Reading a minibinder interface on an NTF2 family protein

The surface this binder covers is a helix rich in charged side chains and the exposed edge of a neighbouring beta strand. It belongs to a nuclear transport factor 2 family protein from the Terrabacteria group, and the sequence may be just one domain. All structures and effects described here come from computational prediction and may not match real binding.

The target sequence: MDGDLRSRMEVFQRCIEERDKDLAGEVLDADYTLQLVQPVGAEVTRDKWLAMLPDYVVHDYRVDTEIVNEDGDCAITLQRASMRATVLGEDRSGVFIITDVWRKRDGQWRIWRRHSTPLSAAALPDG

The starting binder, 73 residues long: GLTVHAEAERHGAVLVRIDADRNLSAAEVEAIFEDARRASERLFAADPRITRVRVFLYDRTRMFYYLFRRPAQ

Predicted structure:
Amino acid sequence: MDGDLRSRMEVFQRCIEERDKDLAGEVLDADYTLQLVQPVGAEVTRDKWLAMLPDYVVHDYRVDTEIVNEDGDCAITLQRASMRATVLGEDRSGVFIITDVWRKRDGQWRIWRRHSTPLSAAALPDG
Amino acid sequence: GLTVHAEAERHGAVLVRIDADRNLSAAEVEAIFEDARRASERLFAADPRITRVRVFLYDRTRMFYYLFRRPAQ
């Protein structure tokens, strides 16, 4: 793994744990988006993600495994993560399958895309 | 082998990086993090300023991460 990419991934995890918007702004790509499955498919823009960060309280976090594939100025990761969290007063705990796309621009690695899918939504539920 | 690096971070955190020179089995990963959990408990007991230990494990192609927090009082 590229050492600069490794460090940026570590910073991304830290900015979430500390809810540090300024640090997050350094590691998010200008066009960063988060794609969510629940409650209904949703896209969270960079600005909305940053605005929500102070209310995203992570109590416990584990990456059970993350596979990292690097190709030049692009890296794609696939992880299984377990999290206990409270977001805007609502429980958002669970196990998630997450794909991250990182890209290097102007010599700096930033996360460009995240797609997050909870395992508990596996079957076609009626709601 | 394993190479271990630890450093202080702000807000009472300790960053631990563990580098393996080969891909690890699931059992090896589990054993490493159980050792890290026990080491984290010792750090919490020894230094009340430490509130969490952030443990990153890297093998040749993968990353693993566990956050260990000081137990609630």

The target's helix presents R6, E10, Q13, R14, E17 and E18 to the binder's sheet, while the binder's fourth strand pairs with the target strand around Y61, V63 and E66. Each candidate makes several edits to the binder and is compared with the parent, the best design so far.

Is the candidate with T61→Y, Y65→L and L67→F affinity-enhancing, affinity-reducing or neutral? Strongly affinity-reducing, by prediction. On the binder's fourth strand, L65 keeps its backbone pairing with target V63 but has no hydroxyl to replace the tyrosine's hydrogen bond to target E17. F67 loses the backbone pairing with target Y61, and loop position 61 still only grazes the target. The missing hydrogen bonds are plausible causes.

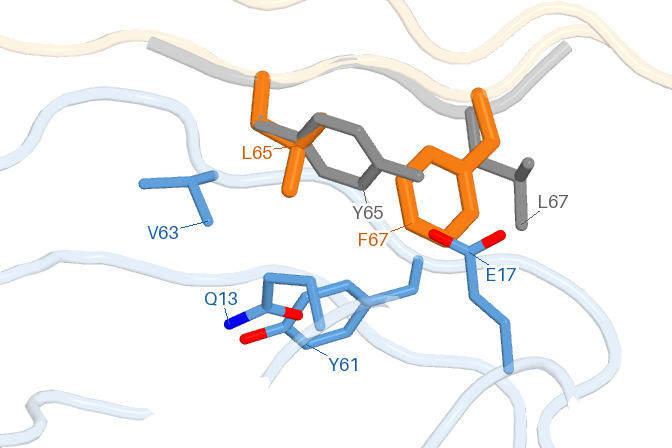
Binder edits Y65→L and L67→F, with old side chains in gray, new ones in orange, and target Q13, E17, Y61 and V63 in blue. Only one of the repeated predictions is pictured each time, with dashes for its possible hydrogen bonds; some don't hold up in repeat predictions, and the text doesn't count them.

Do R54→I, Y65→E and R69→L improve complementarity with the target? No, predicted binding worsens greatly, and no reliable complex emerges. In the parent, binder R54 on the third strand and Y65 both bond to target E17, while R69 bonds to the target backbone at V58 and H59. The aliphatic replacements cannot make such side-chain bonds, and glutamate probably repels E17.

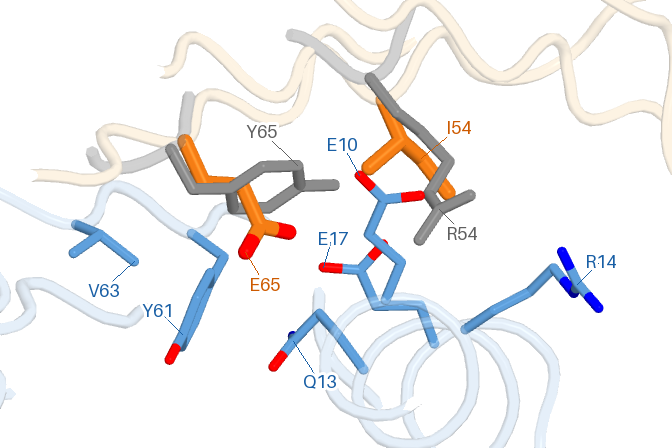
Y65→E and R54→I, with target E10, Q13, R14, E17, Y61 and V63.

Would you expect E9→K, M63→W and F64→V to destabilise the complex? Yes, it is likely much destabilised, and its arrangement becomes uncertain. Binder E9, on the first strand, forms a salt bridge with target R14, which lysine would turn into repulsion. Tryptophan may crowd target E66, and valine offers less surface to target D64 and T65.

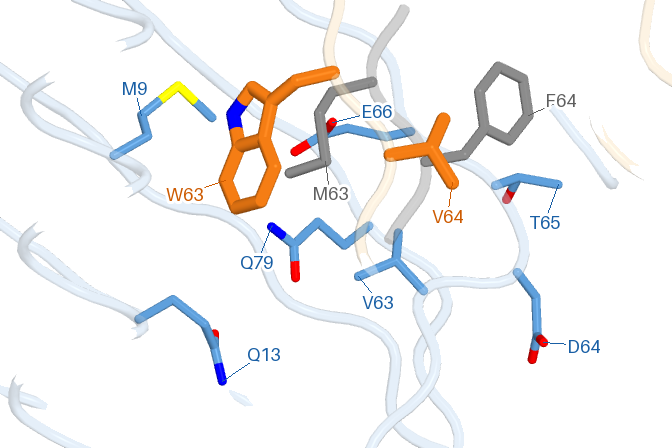
M63→W and F64→V, with target M9, Q13, V63, D64, T65, E66 and Q79.

How do E9→M, H11→R, R60→Q and L67→R look for binding? Very poor in the prediction. Binder M9 gives up the salt bridge to target R14, loop residue R11 loses the histidine's contact with target E18, and position 60 remains without a lasting contact. R67 gains a salt bridge to target E17 but loses backbone pairing with target Y61. Binder R10 also parts from target E18, so weaker attachment to the helix may outweigh the gain.

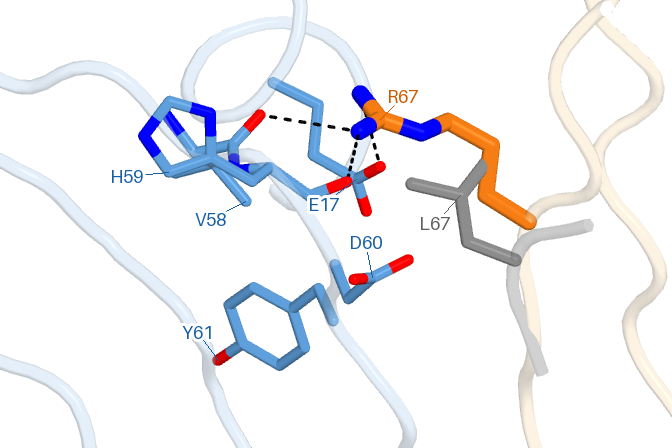
L67→R, with target E17, V58, H59, D60 and Y61.

Are F56→K, M63→S and F64→P likely to improve, impair or maintain binding? They likely impair it. On the binder's third strand, K56 trades packing against target E10 and Q13 for a salt bridge to target E66, and S63 adds a hydrogen bond to E66. P64 only brushes the target strand. The new polar contacts apparently cannot offset losing both aromatic rings, and proline suits strands poorly.

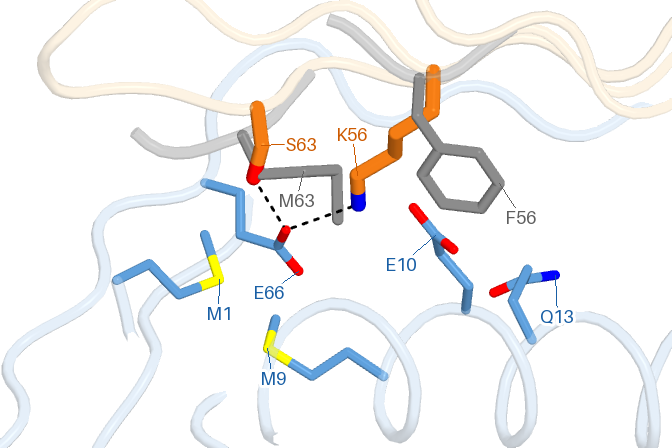
M63→S and F56→K, with target M1, M9, E10, Q13 and E66.

Gain, loss or no change from F56→M, R62→D and F64→I? A large predicted loss, with no dependable placement of the binder. The rings at binder positions 56 and 64 are again gone. In the loop where binder R62 lies against target E66 and I67, aspartate would bring negative charge to an acidic stretch.

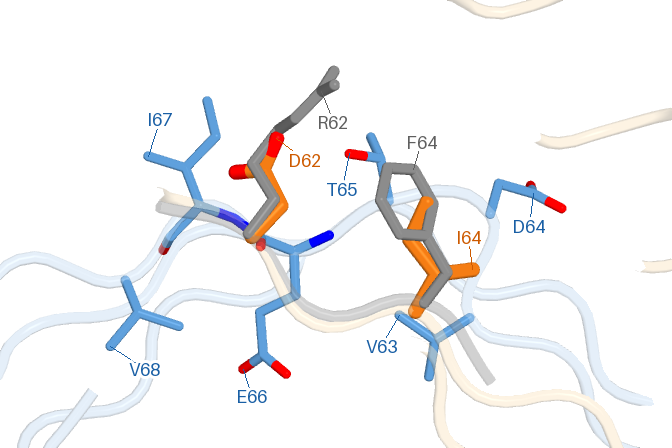
F64→I and R62→D overlaid on the parent's pose, with target V63 through V68.

Is the candidate with F56→Y, M63→S, L67→R and R69→K affinity-enhancing, affinity-reducing or neutral? Affinity-enhancing, by prediction, and it becomes the parent. Binder Y56 keeps a ring against target E10, though it leaves Q13. S63 adds a side-chain hydrogen bond to its backbone pairing with target E66. R67 trades pairing with target Y61 for a salt bridge to E17 and bonds to the backbone of V58 and H59. K69 retains the H59 bond but lies near the target's positive R84.

M63→S and L67→R have each appeared in a losing candidate, so context matters. They may help here because binder E9 and both rings are intact, but no edit can be credited alone.

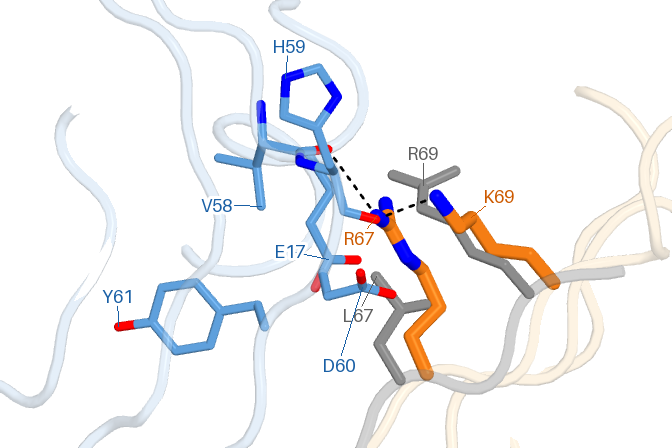
L67→R and R69→K, with target E17, V58, H59, D60 and Y61.

Do L15→Y, Y56→F and S63→T improve complementarity? No, modelled binding worsens sharply. Binder Y15, on the second strand, bonds to target E10, while binder R17 loses its salt bridge there, suggesting that the tyrosine displaces it. F56 regains contact with target Q13, but T63 keeps only its backbone bond to target E66.

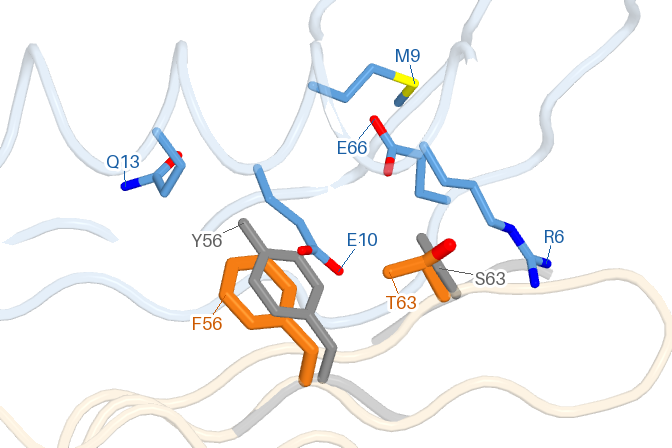
S63→T and Y56→F, with target R6, M9, E10, Q13 and E66.

Would you expect E9→R, R10→S, R17→K and Y56→H to destabilise the complex? Yes, severely: the prediction finds no convincing binding mode. Binder R9 would face the like charge of target R14, and serine cannot replace binder R10's salt bridge to target D20. Lysine and histidine may fit target E10 less well than the larger groups they replace.

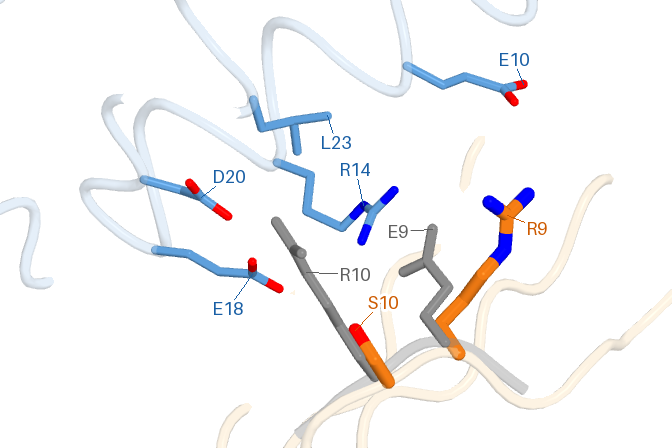
R10→S and E9→R overlaid on the parent's pose, with target E10, R14, E18, D20 and L23.

How do L15→I, Y56→L and R62→L look for binding? Very poor, with no trustworthy predicted complex. Binder L15 and R62 make only glancing contacts in the parent, so the clearest suspect is removal of the Y56 ring from target E10, although effects on the binder's own fold are possible.

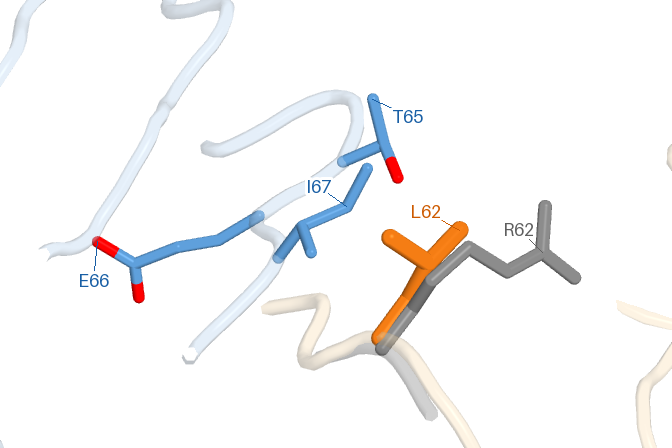
R62→L overlaid on the parent's pose, with target T65, E66 and I67.

Are R10→W, R17→Y, R54→P and K69→E likely to improve, impair or maintain binding? They likely impair it badly, leaving the binder's position unresolved. The three binder arginines form salt bridges with target D20, E10 and E17 respectively, and none of the replacements can. Proline may also distort the third strand, while glutamate cannot donate lysine's hydrogen bond to the backbone of target H59.

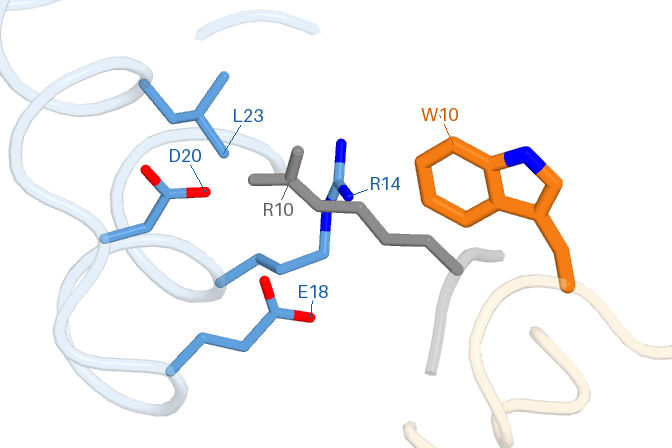
R10→W overlaid on the parent's pose, with target R14, E18, D20 and L23.

Gain, loss or no change from R17→L, D19→S, R52→K and R54→Q? A large computed loss, without a credible complex. The edits remove the charges that pair with target E10, R6 and E17, and only binder K52 could preserve its salt bridge, to target E18. Neutral side chains seem poor substitutes along this charged helix.

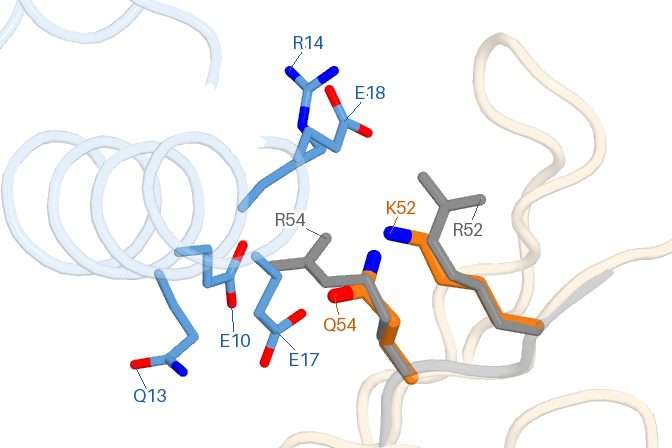
R54→Q and R52→K overlaid on the parent's pose, with target E10, Q13, R14, E17 and E18.

Is the candidate with L15→I, Y58→F and F64→Y affinity-enhancing, affinity-reducing or neutral? Despite the conservative chemistry, it is predicted to be strongly affinity-reducing. Binder F58, on the third strand, stays against target R6 but loses contact with M1 and the hydrogen bond to E10. Y64 keeps target T65 but leaves D64, and I15 still just skims E10. The hydroxyl at position 58 may matter, though it is not tested alone.

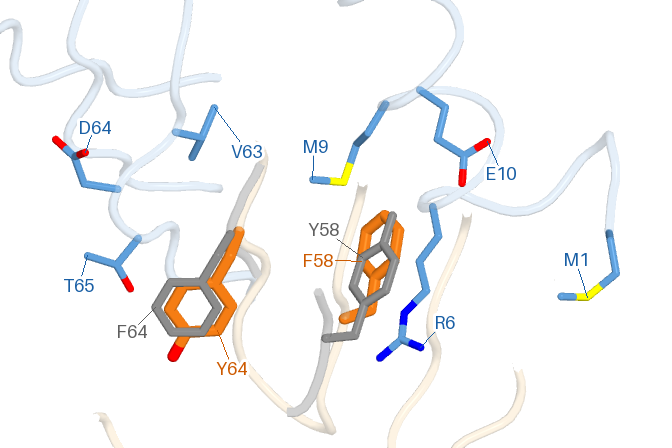
Y58→F and F64→Y, with target M1, R6, M9, E10, V63, D64 and T65.

Do H11→R, R52→A and Y66→R improve complementarity? Yes, predicted binding improves, and this candidate becomes the parent. Binder R11 forms a salt bridge with target E18 as A52 gives one up, and binder Y56 now reaches target Q13. R11 makes no such bridge in the earlier candidate that retains R52, so the alanine may make room for it.

Binder R66 lies against target R62, as the tyrosine does, but brings like charges together. Binder R67 also loses its salt bridge to target E17, so the contacts explain the gain only partly.

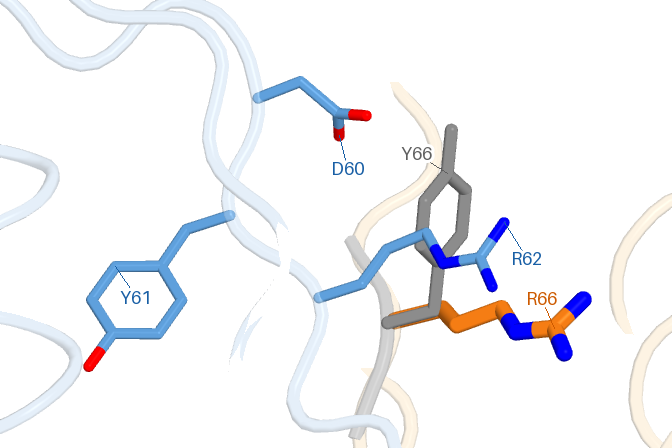
Y66→R, with target D60, Y61 and R62.

Would you expect R17→V, D59→P, S63→Q and F64→L to destabilise the complex? Yes, it is likely much destabilised, with no well-defined arrangement. Valine removes binder R17's salt bridge to target E10. Glutamine may be too long to copy serine's bond to target E66, and leucine replaces the ring against target T65. Binder D59 has no consistent target contact, but proline could reshape its loop.

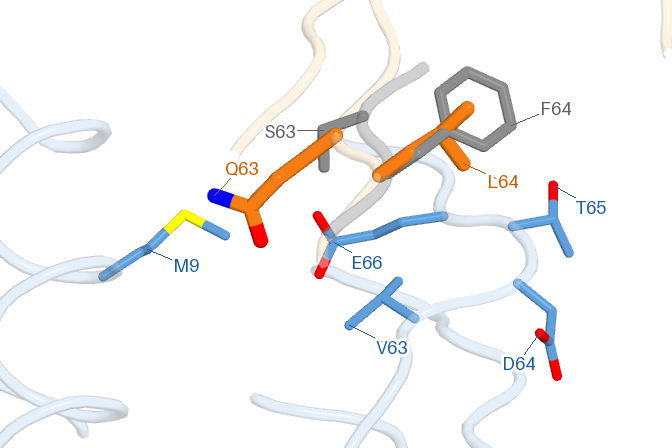
S63→Q and F64→L, with target M9, V63, D64, T65 and E66.

How do R11→I, L15→R and F64→D look for binding? Very poor, and the prediction cannot place the binder with confidence. Isoleucine forfeits the salt bridge to target E18, and arginine at binder position 15 could crowd the contacts around target E10. Aspartate replaces a packing ring with negative charge near target D64 and E66.

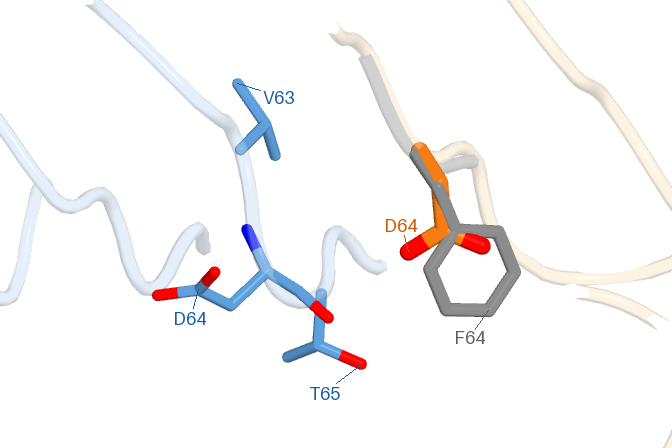
F64→D, with target V63, D64 and T65.

Are R10→N, D19→E and Y65→M likely to improve, impair or maintain binding? They likely impair it greatly. Binder N10 loses the salt bridges to target E18 and D20, whereas E19 preserves the one to target R6. M65, like leucine before it, keeps backbone pairing with target V63 but loses target E17, again suggesting that tyrosine supplies more than bulk.

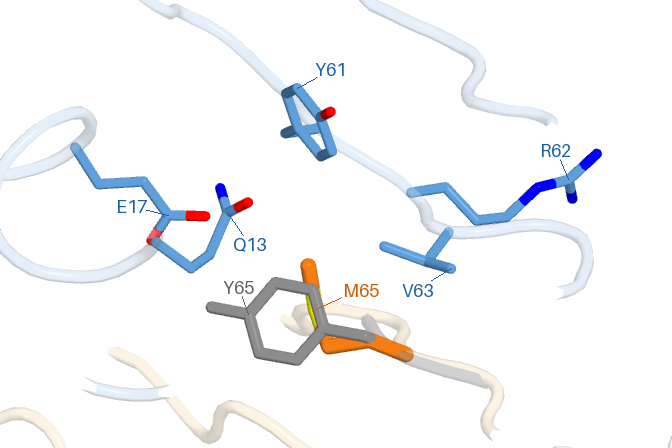
Y65→M, with target Q13, E17, Y61, R62 and V63.

Gain, loss or no change from E9→D, R11→W and R54→E? A large predicted loss, with no settled complex. The shorter aspartate may not reach target R14, and tryptophan cannot form a salt bridge with target E18. Glutamate at binder position 54 might attract R14, but it would sit between the target's acidic E10 and E17.

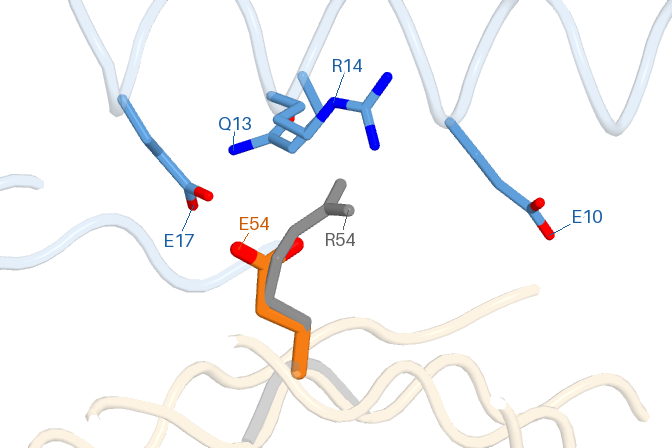
R54→E overlaid on the parent's pose, with target E10, Q13, R14 and E17.

Is the candidate with E9→D, R17→H and Y65→D affinity-enhancing, affinity-reducing or neutral? Strongly affinity-reducing, by prediction, and no reliable structure of the complex results. Besides shortening the partner of target R14, it gives target E10 a shorter, mostly uncharged histidine. Aspartate at binder position 65 probably repels target E17 and leaves the tyrosine's space unfilled.

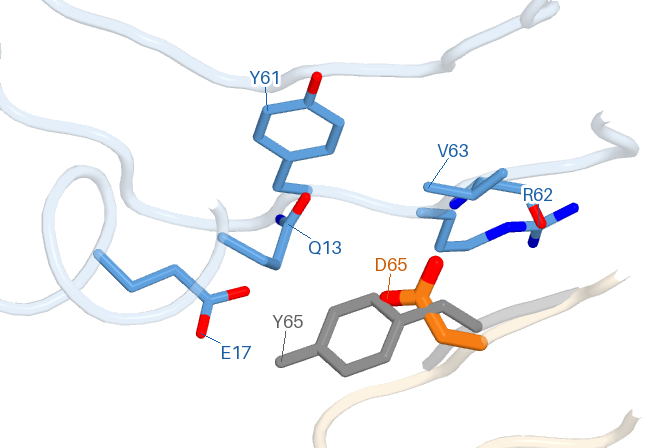
Y65→D overlaid on the parent's pose, with target Q13, E17, Y61, R62 and V63.

The best design overall carries H11→R, R52→A, F56→Y, M63→S, Y66→R, L67→R and R69→K. It is predicted to bind far better than the starting binder, with a confidently modelled interface.

Its sequence: GLTVHAEAERRGAVLVRIDADRNLSAAEVEAIFEDARRASERLFAADPRITAVRVYLYDRTRSFYRRFKRPAQ

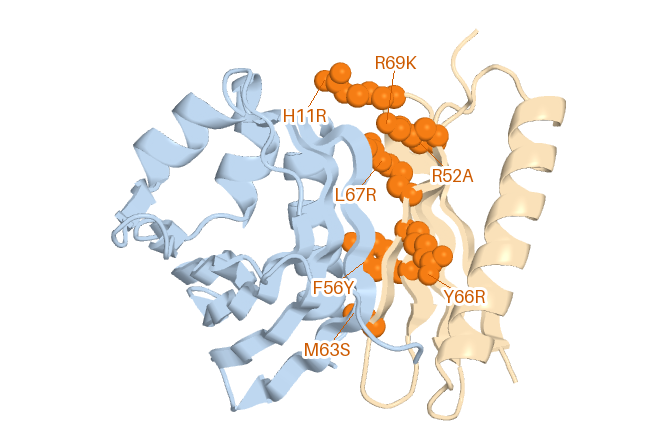
The whole final complex, with the target in pale blue, the binder in pale orange and side chains that differ from the start as orange spheres.

Along the target helix, the predictions favor matched charges with enough reach: binder E9 for target R14, D19 for R6, R17 for E10, R54 for E17, and R10 and R11 for the acidic E18 and D20. They also favor aromatic packing, with a ring at binder position 56 over target E10 and Q13, and tyrosines at 58 and 65 whose hydroxyls bond to target E10 and E17.

Along the target's strand edge, they favor backbone pairing from binder positions 63 and 65 to target E66 and V63, a small serine at 63 that also bonds to E66, and phenylalanine at 64 against target T65. The best design adds long basic side chains at 66, 67 and 69, though their separate contributions are unknown.

The predictions disfavor placing acids beside target E17 or the acidic strand, proline in the binder's strands, and stripping away the contacting rings or hydroxyls. Every candidate that replaces binder E9, R10, R17, R54, F64 or Y65 fares worse. Because edits always come in groups, these positions are best read as a network to preserve.